Biochemist: The target is the ethyl tert-butyl ether degradation protein EthD, from Pseudomonadota: MFIRCAFFQGNVKPGMEDAFNRYIRDNLVPLWTRFPGAQEVRVLRQVESDVADPHFGMVLSVRYPSREAIEIALASEVRMKSKEVSKDMIAMFDGTVFHTVFSADEYALPTD

The starting binder is a nanobody, numbered sequentially rather than by an antibody scheme: EVQLVESGGGLVQAGGSLRLSCVASGIFANLDFMAWYRQPPGNERDWVATIVRSVTAYADSVKGRFTVSRDNAKNTLYLQMNSLEPEDTATYYCWDVDKNIWGQGTLVTVSS

A model of the two together, with the target as the first chain:
């Protein structure tokens, strides 16, 4: 399986944390969860790190069954809409955004 | 530093065809993640088509009539528009989705 992440390296602008979080919840999560082929959407917020850098103000993580499913999602109308809507979120953020695709293996936990 | 320049717009009668071009320039020009939008007079921009590497997607209103393609050797994105209708009248824009760079637009007028 594959996981595409958007890493928001940096910080939400001072005093904008609540507005940033509300904007994501209300305007972007409804779009991101509708990406075709998406199997799981996670919005991650850094609560601690053992290093000072890099700091990630947010990580968007979306799981897909294949690399082709990622390309279909990225070409979709809902993804185009999400890029348009995300401009206001990015305006509240001081940093850079980059994307990484991971191949991932999942392992069942022991029952005991 | 990346610039996008659209051309090929003009006046055409209903049922006619036009091919729009979008030439990308600059040392980081890349046509892997491109889209076409249109803005009808007095209205907001509407999504038309997207190309992500080899995957294409189209708005329902243009499916079967419009085709997006590119020629990487010429750094050129194309929109072939067939069976044009008066409702297709708009300024057409190309968009580099990941760099968030728009062209200046080219006007298409479809007369009845």
């Amino acid at each position: 399986m594959f996981i595409r992440c958007a890493f928001f390296q940096g910080n939400v602008k001072p005093g904008m944390e609540d507005a940033f979080n509300r904007y994501i919840r209300d305007n972007l999560v409804p779009l991101w969860t509708r990406f075709p082929g998406a199997q799981e959407v996670r919005v991650l917020r850094q609560v601690e790190s053992d290093v000072a850098d890099p700091h990630f103000g947010m990580v968007l993580s979306v799981r897909y069954p294949s690399r082709e499913a990622i390309e279909i999602a990225l070409a979709s109308e809902v993804r185009m809409k999400s890029k348009e809507v995300s401009k206001d979120m990015i305006a509240m953020f001081d940093g850079t955004v980059f994307h990484t695709v991971f191949s991932a293996d999942e392992y069942a936990l022991p029952t005991d | 530093e990346v610039q996008l320049v659209e051309s090929g717009g003009g006046l055409v009668q209903a049922g006619g065809s036009l091919r729009l071009s979008c030439v990308a320039s600059g040392i980081f020009a890349n046509l892997d993640f491109m889209a076409w939008y249109r803005q009808p007079p007095g209205n907001e921009r509407d999504w038309v088509a997207t190309i992500v590497r080899s995957v294409t997607a189209y708005a329902d209103s243009v499916k079967g009539r419009f085709t997006v393609s590119r020629d990487n050797a010429k750094n050129t994105l194309y929109l072939q528009m067939n069976s044009l209708e008066p409702e297709d009248t708009a300024t057409y824009y190309c968009w580099d989705v990941d760099k968030n760079i728009w062209g200046q637009g080219t006007l298409v007028t479809v007369s009845s």

Structural biologist: Every structure and change in binding here is computed, not measured.

Biochemist: Does V52K/N100W make this binder stickier to the target?

Structural biologist: No, it is predicted to be far less sticky. The binder's V52, in CDR2, rests against target E71, L74 and A75, while N100, in CDR3, only grazes target K87. The variant has no reliable bound arrangement, and the two mutations' effects can't be separated. The starting design remains our reference for comparison.

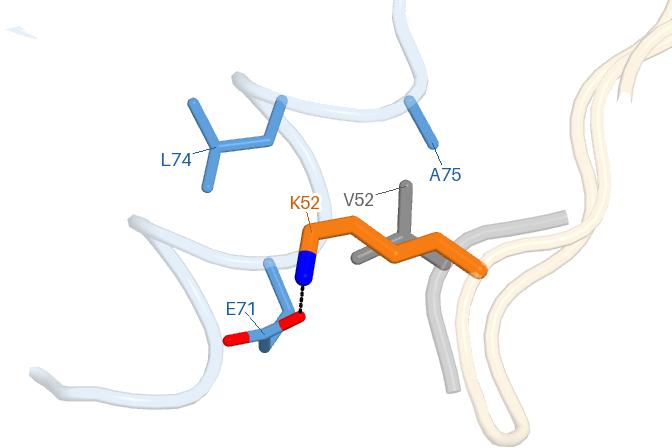
V52K beside target E71, L74 and A75, with the old side chain gray, the new one orange and target residues blue. These views use one predicted model apiece and draw its polar contacts as dashes; the description keeps to bonds found in a majority of the models.

Biochemist: Is V97I likely to hurt the interaction?

Structural biologist: No, the predicted interaction stays about the same. Valine and isoleucine at this CDR3 position both lie against target M80 and K83, so the extra carbon finds no new partner. V97 stays.

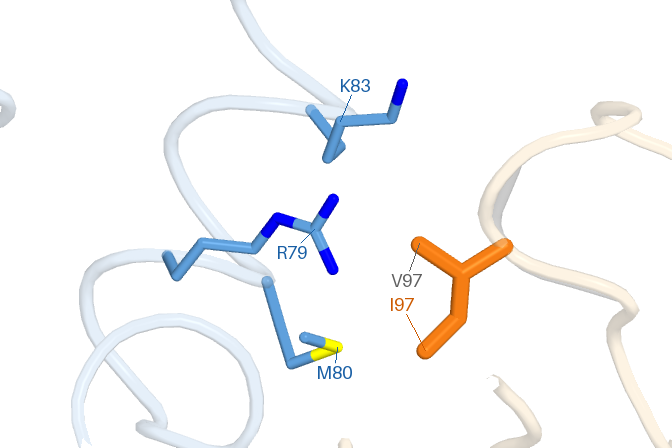
V97I with target R79, M80 and K83.

Biochemist: Assume F28G is introduced. Is binding predicted to drop?

Structural biologist: No, it is predicted to stay level. Neither residue at this CDR1 position makes a lasting contact with the target, which probably explains why the ring is dispensable. The reference is unchanged.

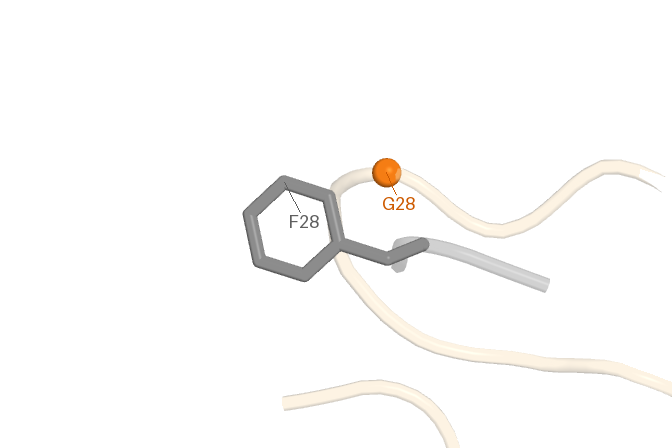
F28G, with no target residue close enough to be drawn.

Biochemist: Does V55I/N100E weaken or strengthen the association?

Structural biologist: Neither, in the prediction. In CDR2, I55 touches target E71 and I72 just as valine does. E100 replaces a glancing contact with target K87 by packing and a salt bridge with target K83, but the binder's framework Y37 loses its hydrogen bond and packing with target E84. Gain and loss may cancel, and neither mutation is kept.

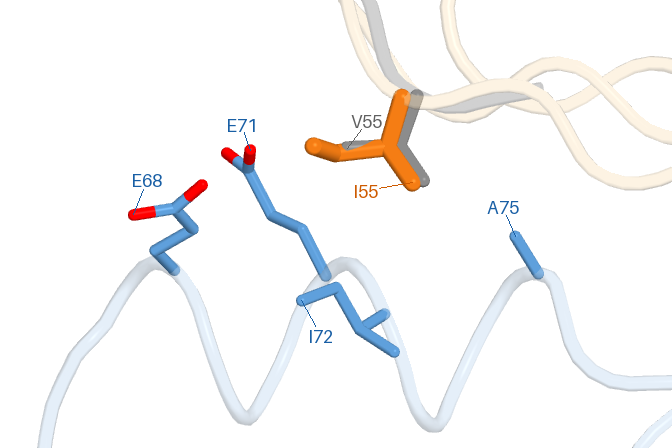
V55I with target E68, E71, I72 and A75.

Biochemist: Does R53Y reduce binding?

Structural biologist: No, predicted binding holds. R53, in CDR2, forms a salt bridge with target E71, whereas tyrosine leans against that glutamate. The new contact may make up for the lost charge pair, but R53 stays.

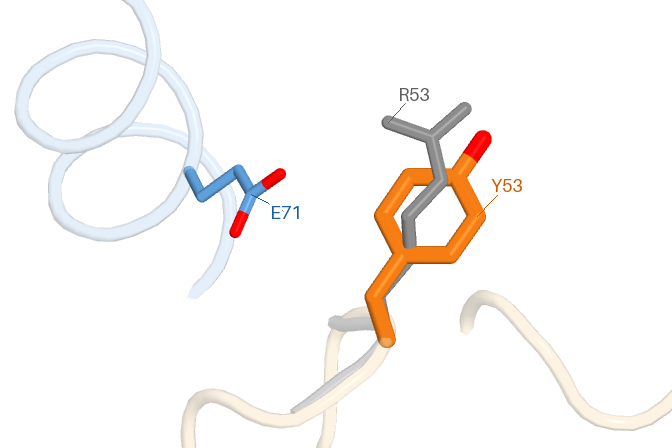
R53Y with target E71.

Biochemist: Does T50M/A57V make the binder stickier?

Structural biologist: No, much less sticky, by the prediction. In CDR2, T50 sits against target A75 and M80, and A57 also meets A75. With both enlarged, no convincing complex emerges. Crowding around target A75 is plausible, though either mutation could be responsible. Both are dropped.

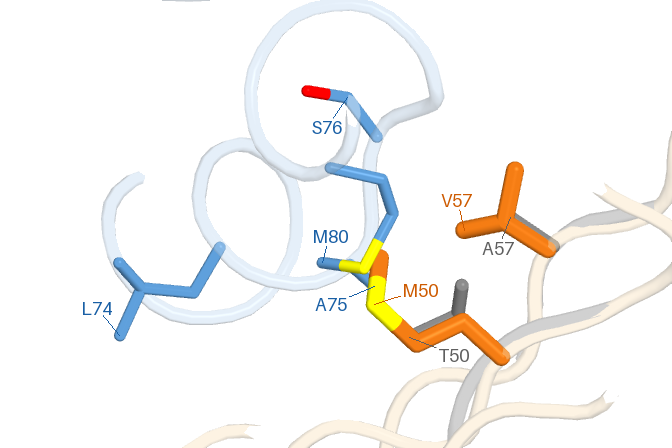
T50M/A57V laid onto the reference pose, with target L74, A75, S76 and M80.

Biochemist: Would T50D be likely to hurt the interaction?

Structural biologist: Yes, it is predicted to hurt badly. Threonine's contacts with target A75 and M80 give way to an uncertain placement of the whole binder. My inference is that a carboxylate is costly to bury beside those nonpolar side chains. The reference keeps T50.

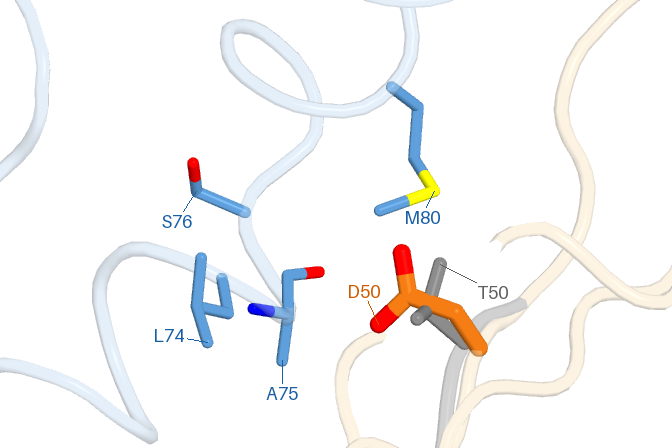
T50D laid onto the reference pose, with target L74, A75, S76 and M80.

Biochemist: Suppose N100D is introduced. Is binding expected to drop?

Structural biologist: No, it is expected to rise. Asparagine only brushes target K87, while aspartate forms a salt bridge with it. The two side chains are nearly the same size, so the added negative charge is the likely benefit. This variant becomes the reference.

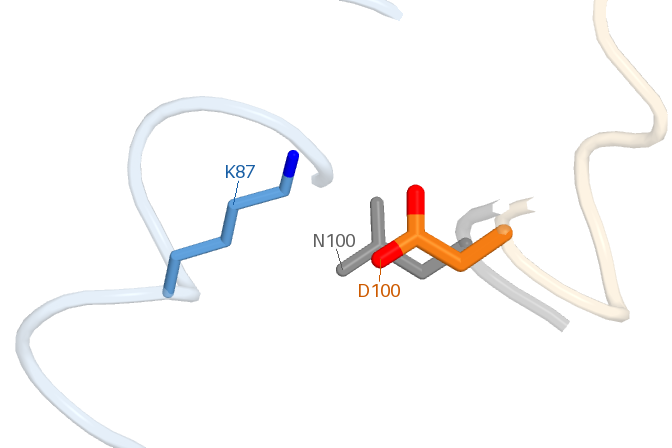
N100D with target K87.

Biochemist: Does T50L/D100G weaken or strengthen the association?

Structural biologist: It greatly weakens the predicted association, leaving no dependable pose. Leucine may be too bulky where T50 meets target A75 and M80, and glycine cannot make D100's salt bridge to target K87. Their shares of the damage are unclear, and neither is carried forward.

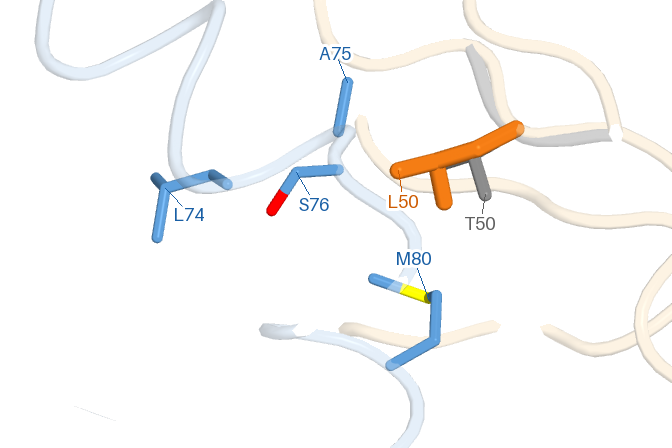
T50L laid onto the reference pose, with target L74, A75, S76 and M80.

Biochemist: Does V52T reduce binding?

Structural biologist: Yes, predicted binding falls sharply. Valine nestles against target E71, L74 and A75, but with threonine the binder can't be placed with confidence. The shape is almost the same, with a hydroxyl replacing a methyl, which suggests that this patch disfavors a polar group so near the binder's backbone. V52 stays.

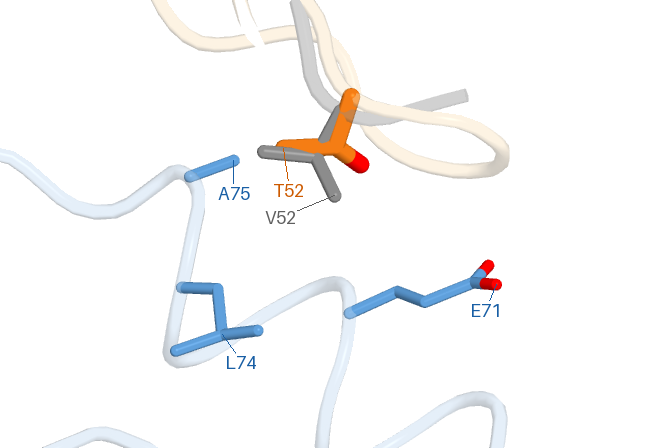
V52T laid onto the reference pose, with target E71, L74 and A75.

Biochemist: Is the binder stickier with R53F?

Structural biologist: No, it is modelled as less sticky. In this reference, R53 both packs against target E71 and pairs with its charge, and phenylalanine keeps only the packing. Tyrosine loses the salt bridge without a penalty, so its hydroxyl may suit this spot better, though that comparison uses a different reference. R53 is retained.

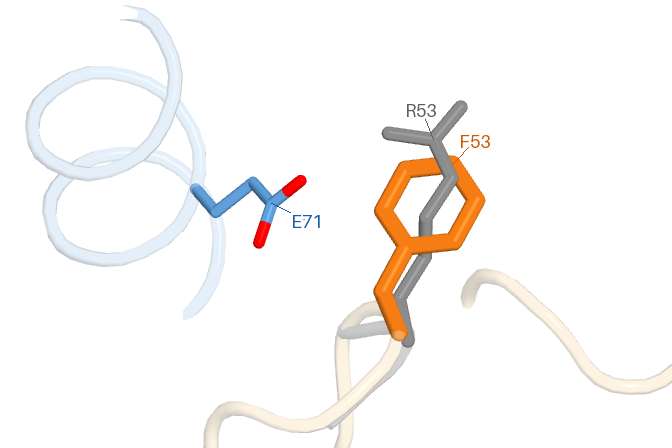
R53F with target E71.

Biochemist: Is V97L likely to harm the interaction?

Structural biologist: No, the computed interaction is about the same. Leucine keeps valine's contacts with target M80 and K83. The binder's D98 loses its salt bridge to target R79, which suggests that this pair is not essential. The reference is unchanged.

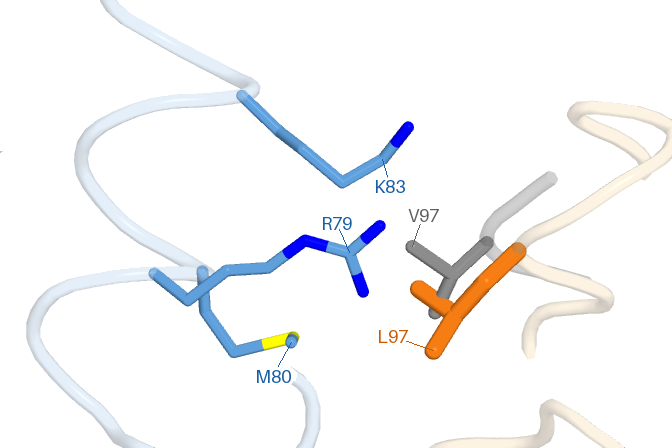
V97L with target R79, M80 and K83.

Biochemist: With V55I/D98S, is binding predicted to drop?

Structural biologist: Yes, it is predicted to drop. I55 preserves the contacts with target E71 and I72, while serine at 98, in CDR3, gives up the salt bridge to target R79 and finds no stable partner. That loss is a reasonable suspect, but neither mutation appears alone, and V97L sheds the same bridge harmlessly. Neither is kept.

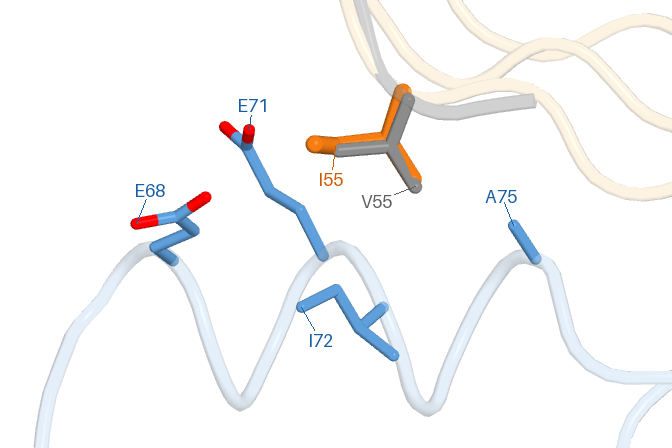
V55I with target E68, E71, I72 and A75.

Biochemist: Does T50S/D100M weaken or strengthen the association?

Structural biologist: It strengthens it, according to the prediction. S50 loses threonine's contact with target M80 but stays against A75 and hydrogen bonds to its backbone. M100 trades the salt bridge with target K87 for packing against K83 and K87, plausibly along the lysines' hydrocarbon stems. The binder's F33, in CDR1, also gains a contact with target L74. The credit can't be divided, and both mutations enter the reference.

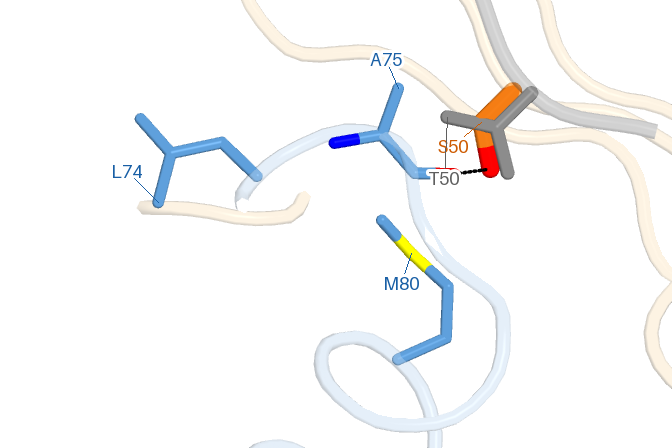
T50S with target L74, A75 and M80.

Biochemist: Does V52Y reduce binding?

Structural biologist: Yes, it reduces predicted binding. Tyrosine keeps valine's contacts with target E71 and L74 but not A75. The binder's F33 now reaches target M80, yet R53 stops packing against target E71 and D98 loses its bridge to target R79. The larger ring seems to shift the interface at a net cost, so the reference stands.

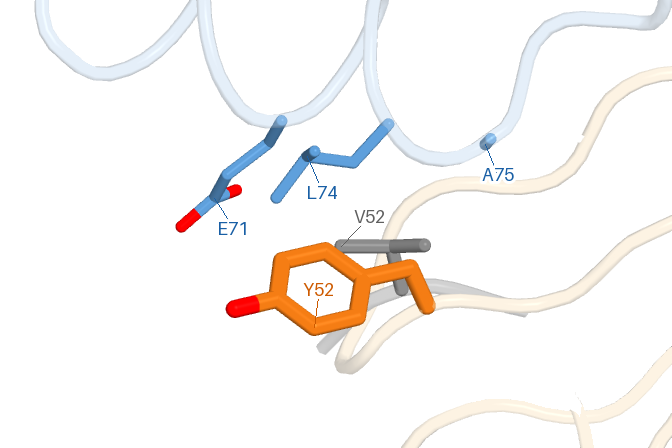
V52Y with target E71, L74 and A75.

Biochemist: Does F33Y/V52Y make the binder stickier?

Structural biologist: Yes, it is predicted to be stickier. Where the reference's F33 only touches target L74, Y33 lies against L74 and M80 and hydrogen bonds to the L74 backbone and to R79. Binder S50 gains contact with target M80, and V97 adds a backbone hydrogen bond to target K83. Y52 again lacks the contact with target A75, and the losses at binder R53 and D98 recur.

Since V52Y alone is unfavorable, F33Y makes the difference here, probably through its hydroxyl. Whether it would help with valine at 52 is unknown. Both mutations join the reference.

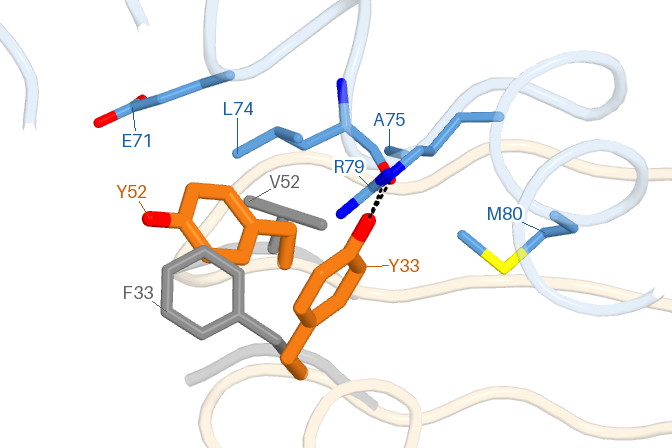
F33Y/V52Y with target E71, L74, A75, R79 and M80.

Biochemist: Is Y52F likely to hurt the interaction?

Structural biologist: No, it is expected to stay about the same. Both rings rest against target E71 and L74, so this hydroxyl appears to contribute little. Y52 stays.

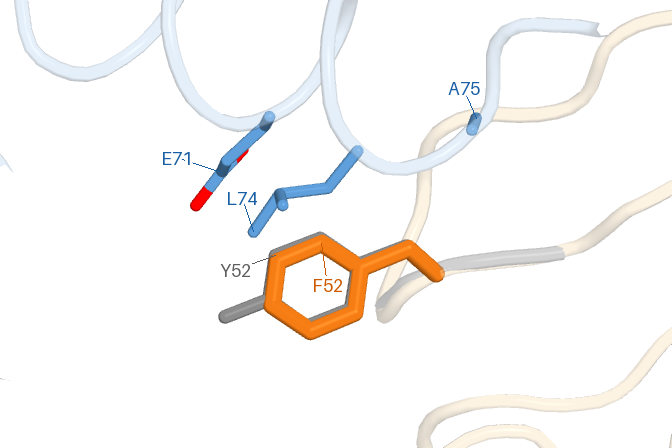
Y52F with target E71, L74 and A75.

Biochemist: Which design comes out best overall?

Structural biologist: The one carrying F33Y/T50S/V52Y/N100M. It is predicted to bind far better than the starting design, and its interface is modelled with confidence. Its sequence is: EVQLVESGGGLVQAGGSLRLSCVASGIFANLDYMAWYRQPPGNERDWVASIYRSVTAYADSVKGRFTVSRDNAKNTLYLQMNSLEPEDTATYYCWDVDKMIWGQGTLVTVSS

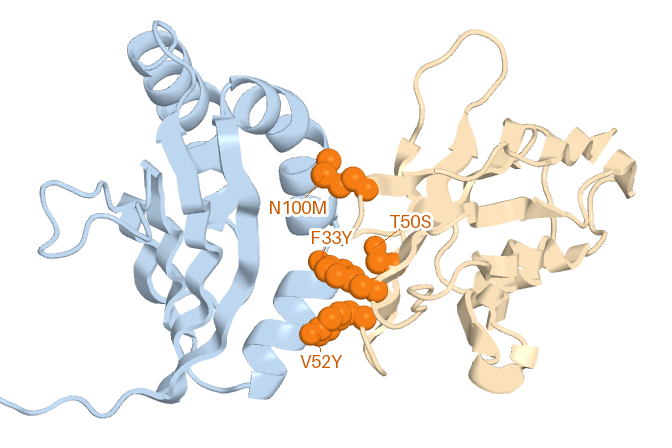
The whole final complex, with the target pale blue, the binder pale orange and the side chains of F33Y/T50S/V52Y/N100M as orange spheres.

Biochemist: So what does this target want from a binder?

Structural biologist: The predictions favor close packing on the target's helical patch of L74, A75 and M80, together with hydrogen bonds to its backbone. Tyrosine at binder position 33 supplies both and also reaches target R79. Position 50 suits a small, uncharged side chain such as serine. Position 52 suits valine or, alongside Y33, an aromatic ring. The binder's W47, V55 and A57 extend the packing, and Y37 hydrogen bonds to target E84, though no variant isolates their roles.

Around that patch, arginine at binder position 53 complements target E71, despite lying near the like-charged target R67. Target K83 and K87 offer both charge and hydrocarbon surface. Binder position 100 can use the charge with aspartate, or the surface with methionine, seen only together with S50. Binder W95 also meets K83, and valine, isoleucine and leucine serve about equally at 97.

The predictions disfavor aspartate at binder position 50, threonine at 52, tyrosine at 52 without Y33, and phenylalanine at 53. Bulky residues at 50, lysine at 52 and serine at 98 also look risky, although each appears only with a second mutation.